# Nanobody substitutions against BolA

The target was the cell division protein BolA from Cellvibrionales.

Target sequence: MSIDEIRALLELRFPATYIDVKYIGNQYLITVVDDKFVGKKPVQRQQLVYSALKQAIMCGTIHAVQIKTFSKNEWQQYTSNMG

Starting nanobody, numbered sequentially rather than by an antibody scheme: EVQLVESGGGLVQPGGSLRLSCTTSTSISGEYFRGWYRQAPGKQRELVASIASGGGTEYADSMKGRFTISRDNARNTVFLEMNNLTTEDTAVYYCNAEFEISEYEAMIYWGQGTQVTVSS

Predicted starting complex, target first:
């Protein structure tokens, strides 16, 4: 499954958000920035993203996924600390 | 980097038992979830059993108390004991591991699957 197809699946669940999808070293790297994550624990955030990808995972082509989740405020602070 | 290796699948008669194993290549710091899933032909992948880092277990209702998930942290291995098998249990069984790297980041790894066939 291509990164564009994965991005499209994520955009259905998170329509007005920043989404980055990369495929590097035989794994997918996914970043989602959405205020739906405010007040949610990391596991809850990961489950929201993962549920959007469930059908792609069932095709058996995804071996590893790295998921980063941020609110808009957290993302702003995170990118400022990256310097 | 982290690899999951399933084993223990095979052909078994109805009423029989199998024990599946899932070994990670290294211990996983920050692990919060290990799970067994299955996918029968023409069906979607479904959760069979899970075990949290604190030892809490969950089972799909359809397992009817026939399956037991357990772990051996010293061997980086999670087991699925399957008893009283029926033809409806025929599927490819997959394990996964989910772990938290930081408050913003998680990794999810899947094994390649092991075939379980229940046939008389």
């Amino acid at each position: 499954m291509s990164i564009d197809e994965i991005r499209a699946l994520l955009e259905l669940r998170f329509p007005a958000t920043y989404i980055d999808v990369k495929y590097i070293g035989n794994q997918y790297l996914i970043t989602v920035v959405d205020d739906k994550f405010v007040g949610k624990k990391p596991v809850q955030r990961q489950q929201l993203v993962y549920s959007a990808l469930k059908q792609a995972i069932m095709c058996g082509t995804i071996h590893a996924v790295q998921i980063k989740t941020f609110s808009k405020n957290e993302w702003q602070q995170y990118t400022s600390n990256m310097g | 980097e982290v690899q999951l290796v399933e084993s223990g699948g095979g052909l078994v008669q109805p009423g029989g038992s199998l024990r599946l194993s899932c070994t990670t290549s290294t211990s996983i710091s920050g692990e919060y979830f290990r799970g067994w899933y299955r996918q029968a032909p023409g069906k979607q992948r479904e959760l069979v059993a899970s075990i949290a880092s604190g030892g809490g277990t969950e089972y799909a209702d359809s397992m009817k108390g026939r399956f037991t998930i357990s772990r051996d942290n010293a061997r980086n291995t999670v087991f699925l004991e399957m008893n009283n098998l029926t033809t409806e249990d025929t599927a490819v069984y997959y394990c996964n591991a989910e772990f938290e790297i930081s408050e913003y980041e998680a990794m999810i790894y899947w094994g390649q699957g092991t075939q379980v066939t229940v046939s008389s």

All structures and effects on binding described here were computed, so they are plausible estimates rather than measurements.

## 1. Met107 to Tyr

The first candidate changed Met107 to Tyr in the binder's CDR3 loop, where methionine had rested against Val65 and Gln66 on a target strand. Predicted affinity fell, and the starting design remained the baseline. The candidate could not be placed reliably on the target. A rigid aromatic ring may have fitted less easily beside the strand than flexible methionine.

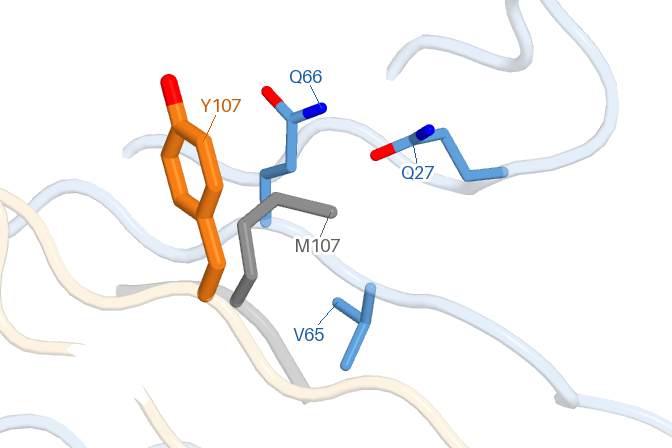
Binder Met107 to Tyr, with the old side chain in gray, the new one in orange, and target Gln27, Val65 and Gln66 in blue. Dashes in these pictures mark polar contacts in a single prediction; the text goes by what most predictions agree on, which may be fewer bonds.

## 2. Ala106 to Gly

Binder Ala106, which touched target Gln46 and shared a backbone hydrogen bond with target Ile67, was changed to Gly. This candidate came out ahead in the prediction and became the baseline. Glycine kept the backbone bond but gave up the Gln46 packing, and binder Tyr104 lost contact with target Tyr78. Having no side chain may have let CDR3 settle more comfortably between the target's strand and helix.

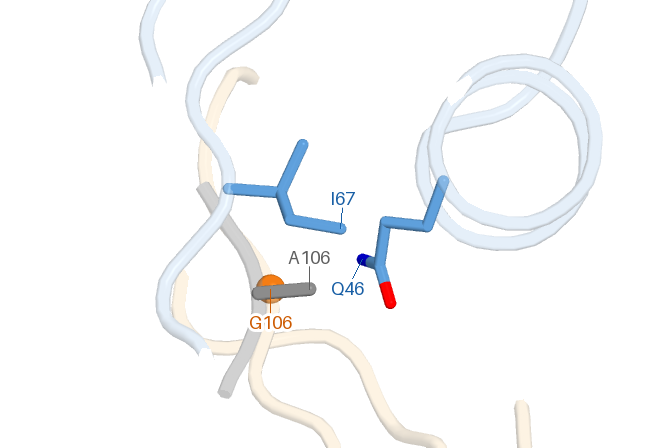
Binder Ala106 to Gly beside target Gln46 and Ile67.

## 3. Gly106 to His

The next substitution was Gly106 to His, at the binder position now held by its backbone bond to target Ile67. The modelled interaction got much weaker, so glycine stayed. Histidine preserved that bond, pressed against target Pro42 and Gln46, and hydrogen-bonded to the Pro42 backbone, but binder Glu98 lost its hydrogen bond to target Gln47. Making room for the ring probably disturbed the surrounding interface.

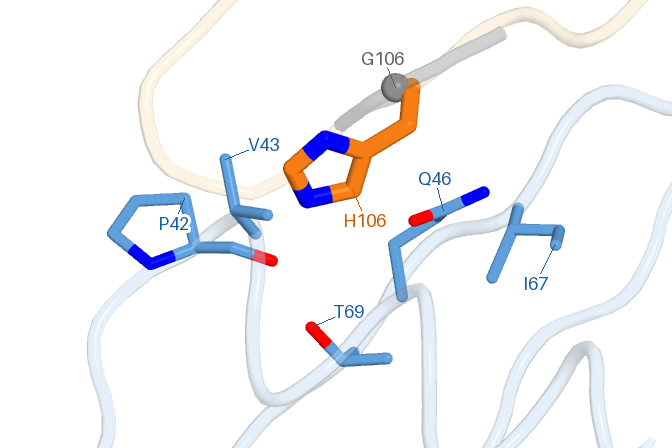
Binder Gly106 to His among target Pro42, Gln46 and Ile67.

## 4. Ile108 to Leu

In CDR3, Ile108 was changed to Leu. Isoleucine had leaned on target Tyr50 and Ile67 and paired its backbone with target Val65. Predicted affinity was essentially unchanged, and the baseline kept Ile108. Leucine retained the pairing, touched Tyr50 and Val65, and added a backbone hydrogen bond to Tyr50. Among other shifts, binder Trp110 lost its own bond to Tyr50, so gains and losses may have cancelled.

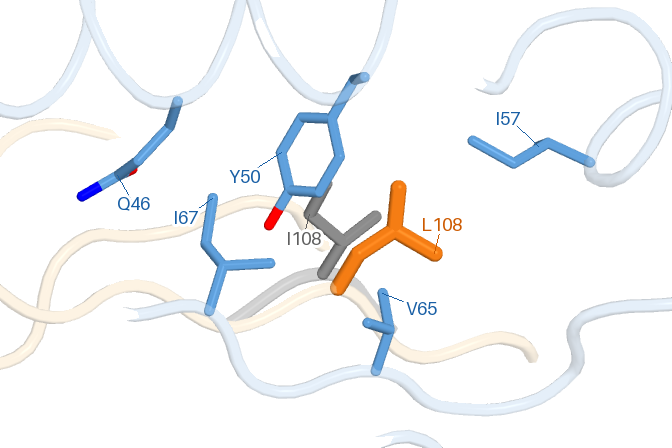
Binder Ile108 to Leu near target Tyr50, Val65 and Ile67.

## 5. Phe33 to Asp, Glu103 to Ala, Tyr104 to Trp, Tyr109 to Asp

This candidate combined Phe33 to Asp in CDR1 with Glu103 to Ala, Tyr104 to Trp and Tyr109 to Asp in CDR3. Phe33 had contacted target Val43, Glu103 had grazed target Pro42, and Tyr109 had covered target Ala64. Tyr104 had lain against target Phe70 and Glu74, its backbone bonded to target Thr69.

Predicted affinity decreased sharply, and none of the substitutions was kept. No dependable binding arrangement emerged. Placing charged aspartates against nonpolar surfaces was a plausible cost, although no single change could be blamed.

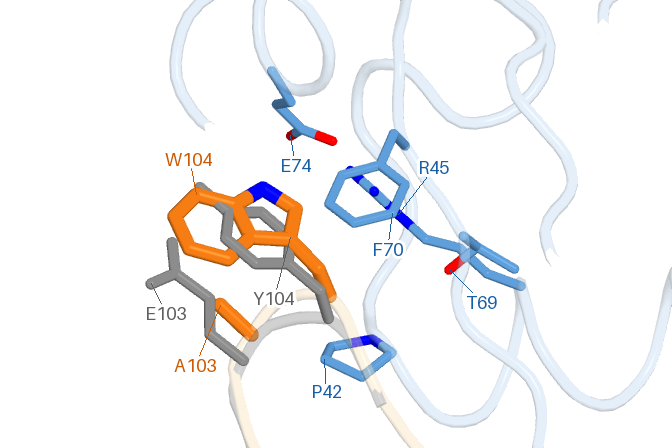
Binder Tyr104 to Trp and Glu103 to Ala, with target Pro42, Thr69, Phe70 and Glu74.

## 6. Glu31, Tyr32 and Phe33 to Leu, Ile108 to Phe

Binder Glu31, Tyr32 and Phe33 in CDR1 were each changed to Leu, alongside Ile108 to Phe. Glu31 had formed a salt bridge with target Lys41, while Phe33 and, marginally, Tyr32 had touched target Val43. Ile108 had contacted target Tyr50, Val65 and Ile67.

The candidate came out far behind in the prediction and was dropped. Its position on the target was uncertain. The missing charge, the loss of CDR1 rings or extra bulk at 108 could each have contributed.

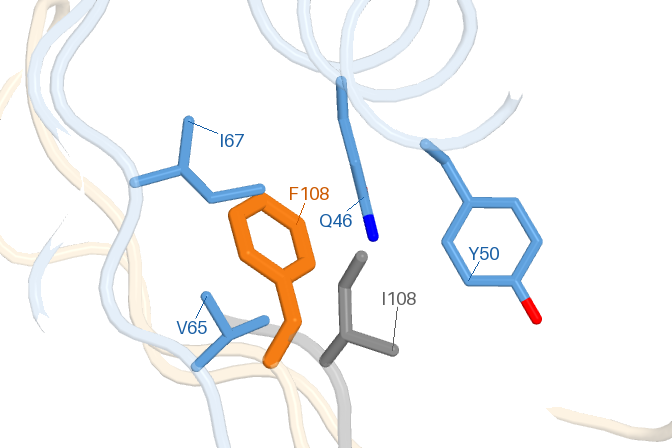
Binder Ile108 to Phe with target Gln46, Tyr50, Val65 and Ile67.

## 7. Tyr104 to Arg

Binder Tyr104, with its ring against target Phe70 and Glu74 and its backbone paired with target Thr69, was changed to Arg. The predicted effect was negative, leaving the baseline as it was. Arginine held on to Thr69 and Phe70 but no longer touched Glu74, forming no salt bridge despite the opposite charge. This patch seemed to suit a flat ring better than a flexible, charged chain.

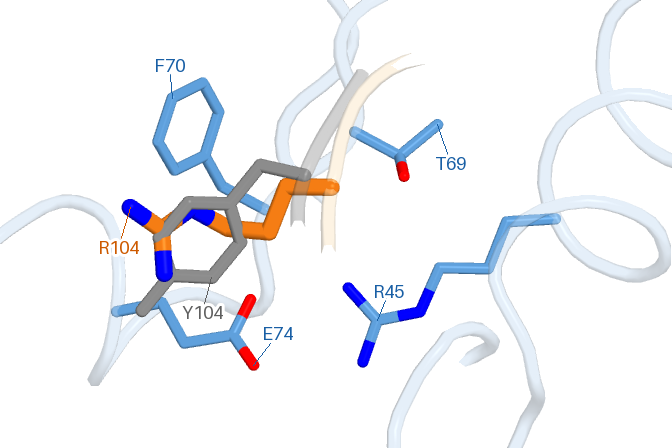
Binder Tyr104 to Arg beside target Thr69, Phe70 and Glu74.

## 8. Glu105 to Val

Glu105 to Val replaced a CDR3 residue that hydrogen-bonded to target Gln66 and lay across both Gln66 and target Lys68. Predicted affinity rose, and Val105 joined the baseline. Valine kept both packing contacts without the hydrogen bond. Its branched side chain favors an extended backbone, which may have helped CDR3 run along the target strand more than the polar bond had.

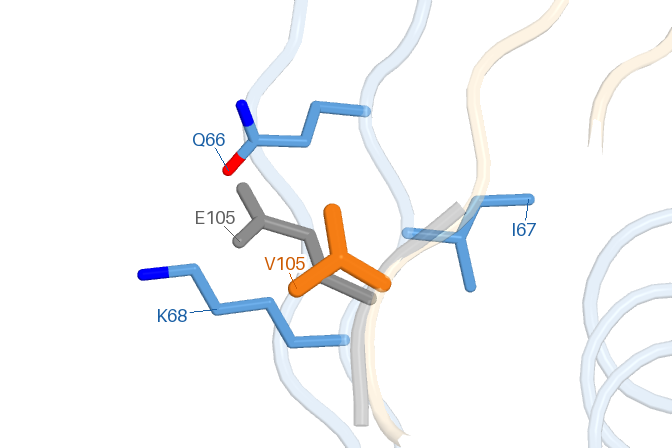
Binder Glu105 to Val against target Gln66, Ile67 and Lys68.

## 9. Glu98 to Trp, Tyr104 to Glu, Met107 to Thr, Ile108 to Leu

Four CDR3 substitutions came together: Glu98 to Trp, Tyr104 to Glu, Met107 to Thr and Ile108 to Leu. Glu98 had hydrogen-bonded to target Gln47, and Tyr104 had engaged target Thr69, Phe70 and Glu74. Met107 had touched target Val65 and Gln66, and Ile108 target Tyr50 and Val65.

Predicted affinity fell steeply, and the set was discarded. No trustworthy placement was found. Leu108 alone had been neutral on an earlier baseline, which suggested that the cost lay in the other changes or their combination.

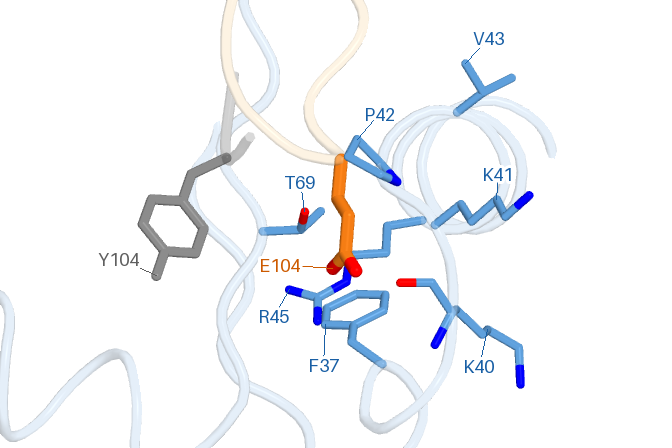
Binder Tyr104 to Glu, overlaid on the baseline's pose, with target residues including Pro42, Arg45 and Thr69.

## 10. Gly106 to Lys

Binder Gly106, still bonded through its backbone to target Ile67, was changed to Lys. The predicted effect was strongly negative, and glycine was retained. The complex was too uncertain for new contacts to be read. As with histidine, a large side chain probably had too little room between the target strand and the helix carrying Gln46.

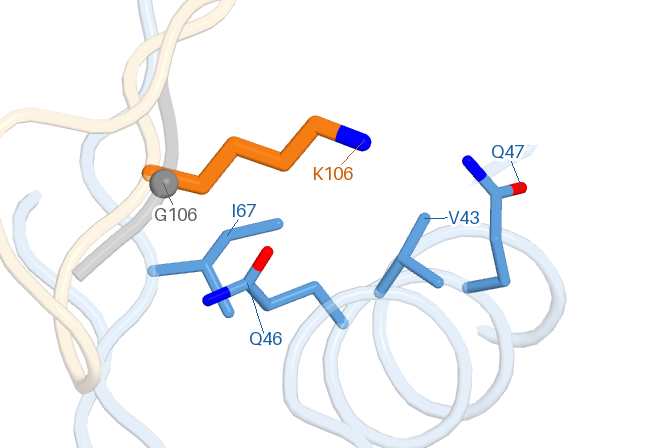
Binder Gly106 to Lys near target Val43, Gln46, Gln47 and Ile67.

## 11. Tyr32 to Leu

Tyr32 to Leu was tried alone in CDR1. In this baseline, the tyrosine sat against target Val43 and hydrogen-bonded to target Gln46 and Gln47. The modelled interaction got weaker, so Tyr32 stayed. Leucine preserved only the Val43 contact. Tyrosine likely suited this helix because it offered both a ring for the valine and a hydroxyl for the glutamines.

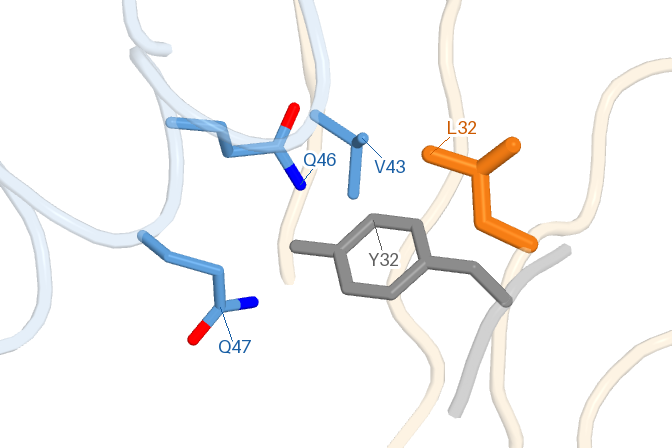
Binder Tyr32 to Leu facing target Val43, Gln46 and Gln47.

## 12. Glu98 to Leu

Glu98, the CDR3 hydrogen-bond partner of target Gln47, was changed to Leu. A large decrease in predicted affinity followed, and the substitution was not kept. Leucine touched target Gln46 instead. Target Tyr50 also switched hydrogen-bond partners, from binder Trp110 to binder Tyr37 and Asn96. Losing the polar link to Gln47 may have shifted how the nanobody sat on the helix.

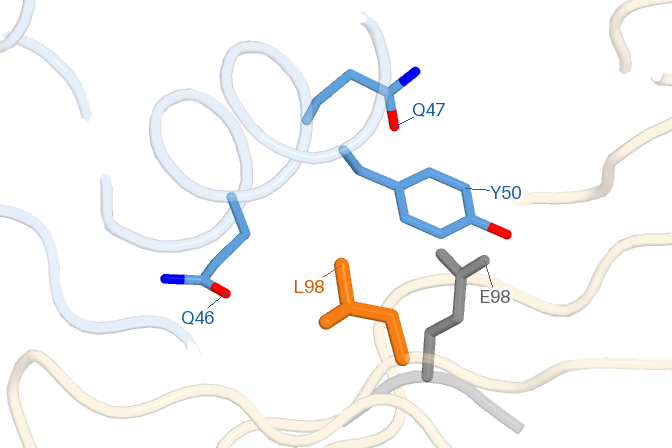
Binder Glu98 to Leu with target Gln46, Gln47 and Tyr50.

## 13. Glu103 to Arg

Glu103 to Arg reversed the charge of a CDR3 residue lying close to target Glu74. Predicted affinity increased, making this candidate the baseline. Arginine formed a salt bridge with Glu74. The likely reason for the gain was that repulsion between neighboring negative charges had given way to attraction.

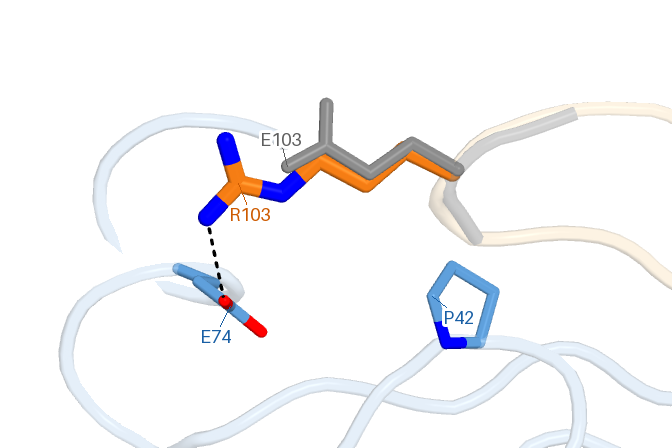
Binder Glu103 to Arg near target Pro42 and Glu74.

## 14. Met107 to Val

Binder Met107, which spanned target Val65 and Gln66, was changed to Val. The prediction put this candidate far behind, and the baseline was unchanged. The shorter valine reached Gln66 but not Val65. Reduced nonpolar packing may have mattered in this sequence context, although it hardly explained the size of the drop.

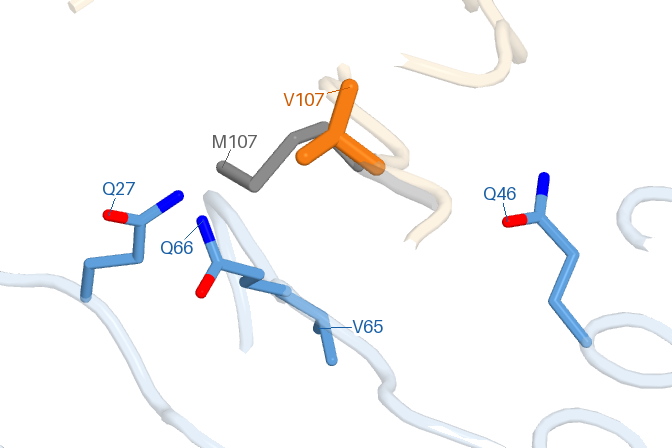
Binder Met107 to Val beside target Val65 and Gln66.

## 15. Glu58 to Lys, Glu100 to Leu, Ser102 to Asp, Met107 to Val

This candidate joined Glu58 to Lys in CDR2 with Glu100 to Leu, Ser102 to Asp and Met107 to Val in CDR3. Glu58 had made no lasting target contact, Glu100 had rested on target Pro42 and Val43, and Ser102 had only brushed Pro42. Met107 had touched target Val65 and Gln66.

The modelled interaction got stronger, and all four substitutions entered the baseline. Leu100 covered Pro42 and Val43 and also reached target Gln46. Lys58 and Asp102 had no persistent partners, and Val107 again touched only Gln66.

Leucine plausibly suited the nonpolar proline and valine better than glutamate, but its contribution was not isolated. Because Val107 alone had been strongly unfavorable, the accompanying changes apparently offset or removed its cost.

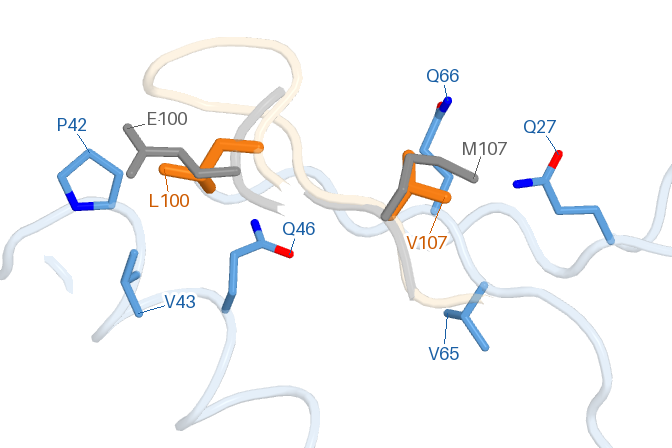
Binder Glu100 to Leu and Met107 to Val, with target Pro42, Val43, Gln46, Val65 and Gln66.

## 16. Gly106 to Leu

Binder Gly106, whose backbone now hydrogen-bonded to target Gln46 as well as Ile67, was changed to Leu. Predicted affinity fell a long way, so glycine remained. Leucine kept the Ile67 bond but replaced the Gln46 bond with packing, and binder Leu100 lost its contacts with target Val43 and Gln46. The added bulk probably crowded Leu100 away from the helix.

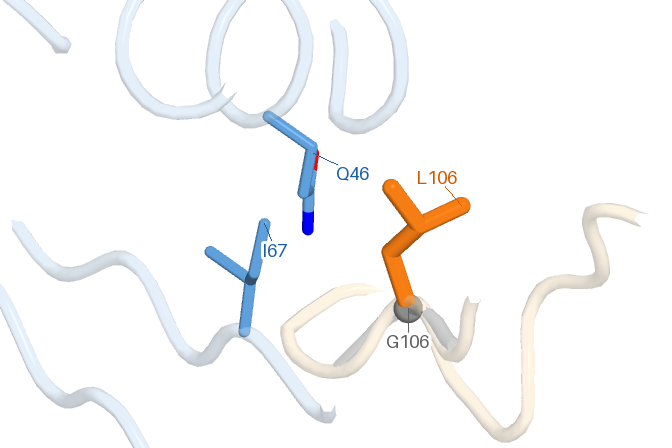
Binder Gly106 to Leu next to target Gln46 and Ile67.

## 17. Ile28 to Leu

Ile28 to Leu altered a CDR1 residue that had no consistent contact with BolA. The candidate came out about level in the prediction and was not carried forward. Leucine found no regular partner either, so exchanging similar side chains here presumably left the interface alone.

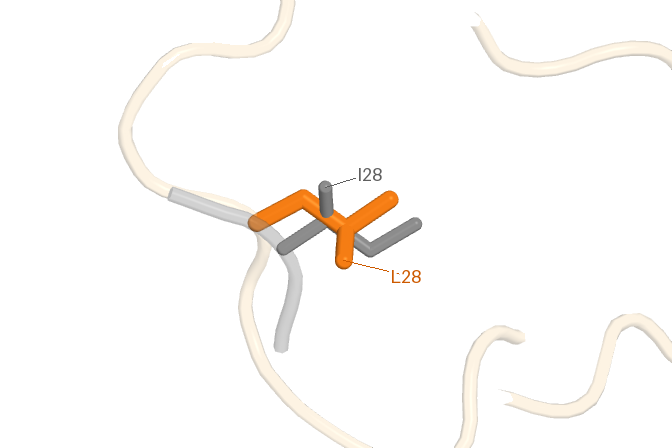
Binder Ile28 to Leu, with no target residue close enough to be drawn.

## 18. Val107 to Ile

Binder Val107, which lay against target Gln66, was changed to Ile. Predicted affinity held roughly steady, and the baseline kept valine. Isoleucine likewise touched only Gln66, suggesting that its extra carbon reached no useful new surface.

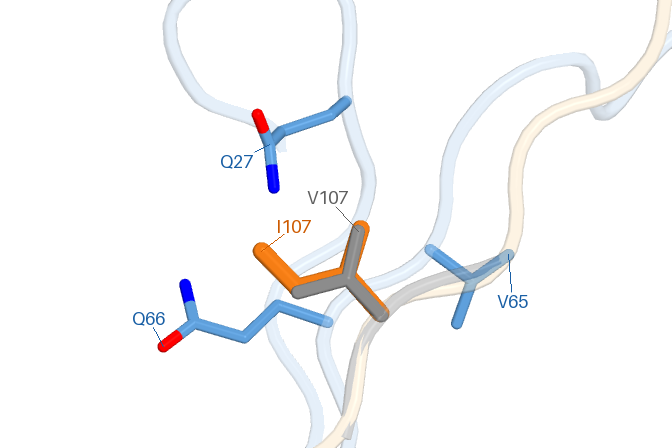
Binder Val107 to Ile near target Gln27, Val65 and Gln66.

## The resulting design

Candidate 15 was the best overall, with a confidently modelled interface and predicted affinity far above that of the start. It carried Glu58 to Lys, Glu100 to Leu, Ser102 to Asp, Glu103 to Arg, Glu105 to Val, Ala106 to Gly and Met107 to Val.

Final sequence: EVQLVESGGGLVQPGGSLRLSCTTSTSISGEYFRGWYRQAPGKQRELVASIASGGGTKYADSMKGRFTISRDNARNTVFLEMNNLTTEDTAVYYCNAEFLIDRYVGVIYWGQGTQVTVSS

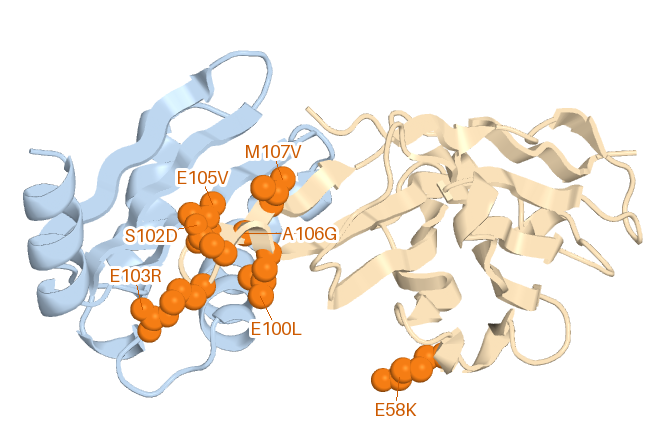
The whole final complex, with BolA in pale blue, the nanobody in pale orange, and side chains that differ from the start as orange spheres.

## What the predictions favored against BolA

The predictions favored a CDR3 lying along the target strand, with binder Tyr104, Gly106, Ile108 and framework Trp110 pairing their backbones with target Thr69, Ile67, Val65 and His63, respectively. Along this stretch, they preferred tyrosine at 104, valine at 105 and glycine at 106. Isoleucine or leucine served at 108 against target Tyr50, while binder Tyr109 covered target Ala64 and Trp110 engaged target Tyr50 and Ile57. Valine and isoleucine were comparable at 107, but valine came out ahead only alongside other substitutions.

Against the target helices, the favored binder had a positive charge at 103 opposite target Glu74, and hydrogen-bonding side chains at 32 and 98, although their bonds to the target glutamines were not evident in the final model. Nonpolar Leu100 over target Pro42 and Val43 was a plausible further asset.

The predictions argued most consistently against bulk at binder position 106. They also disfavored tyrosine at 107, arginine at 104, leucine at 32 or 98, and replacing several aromatic contact residues at once.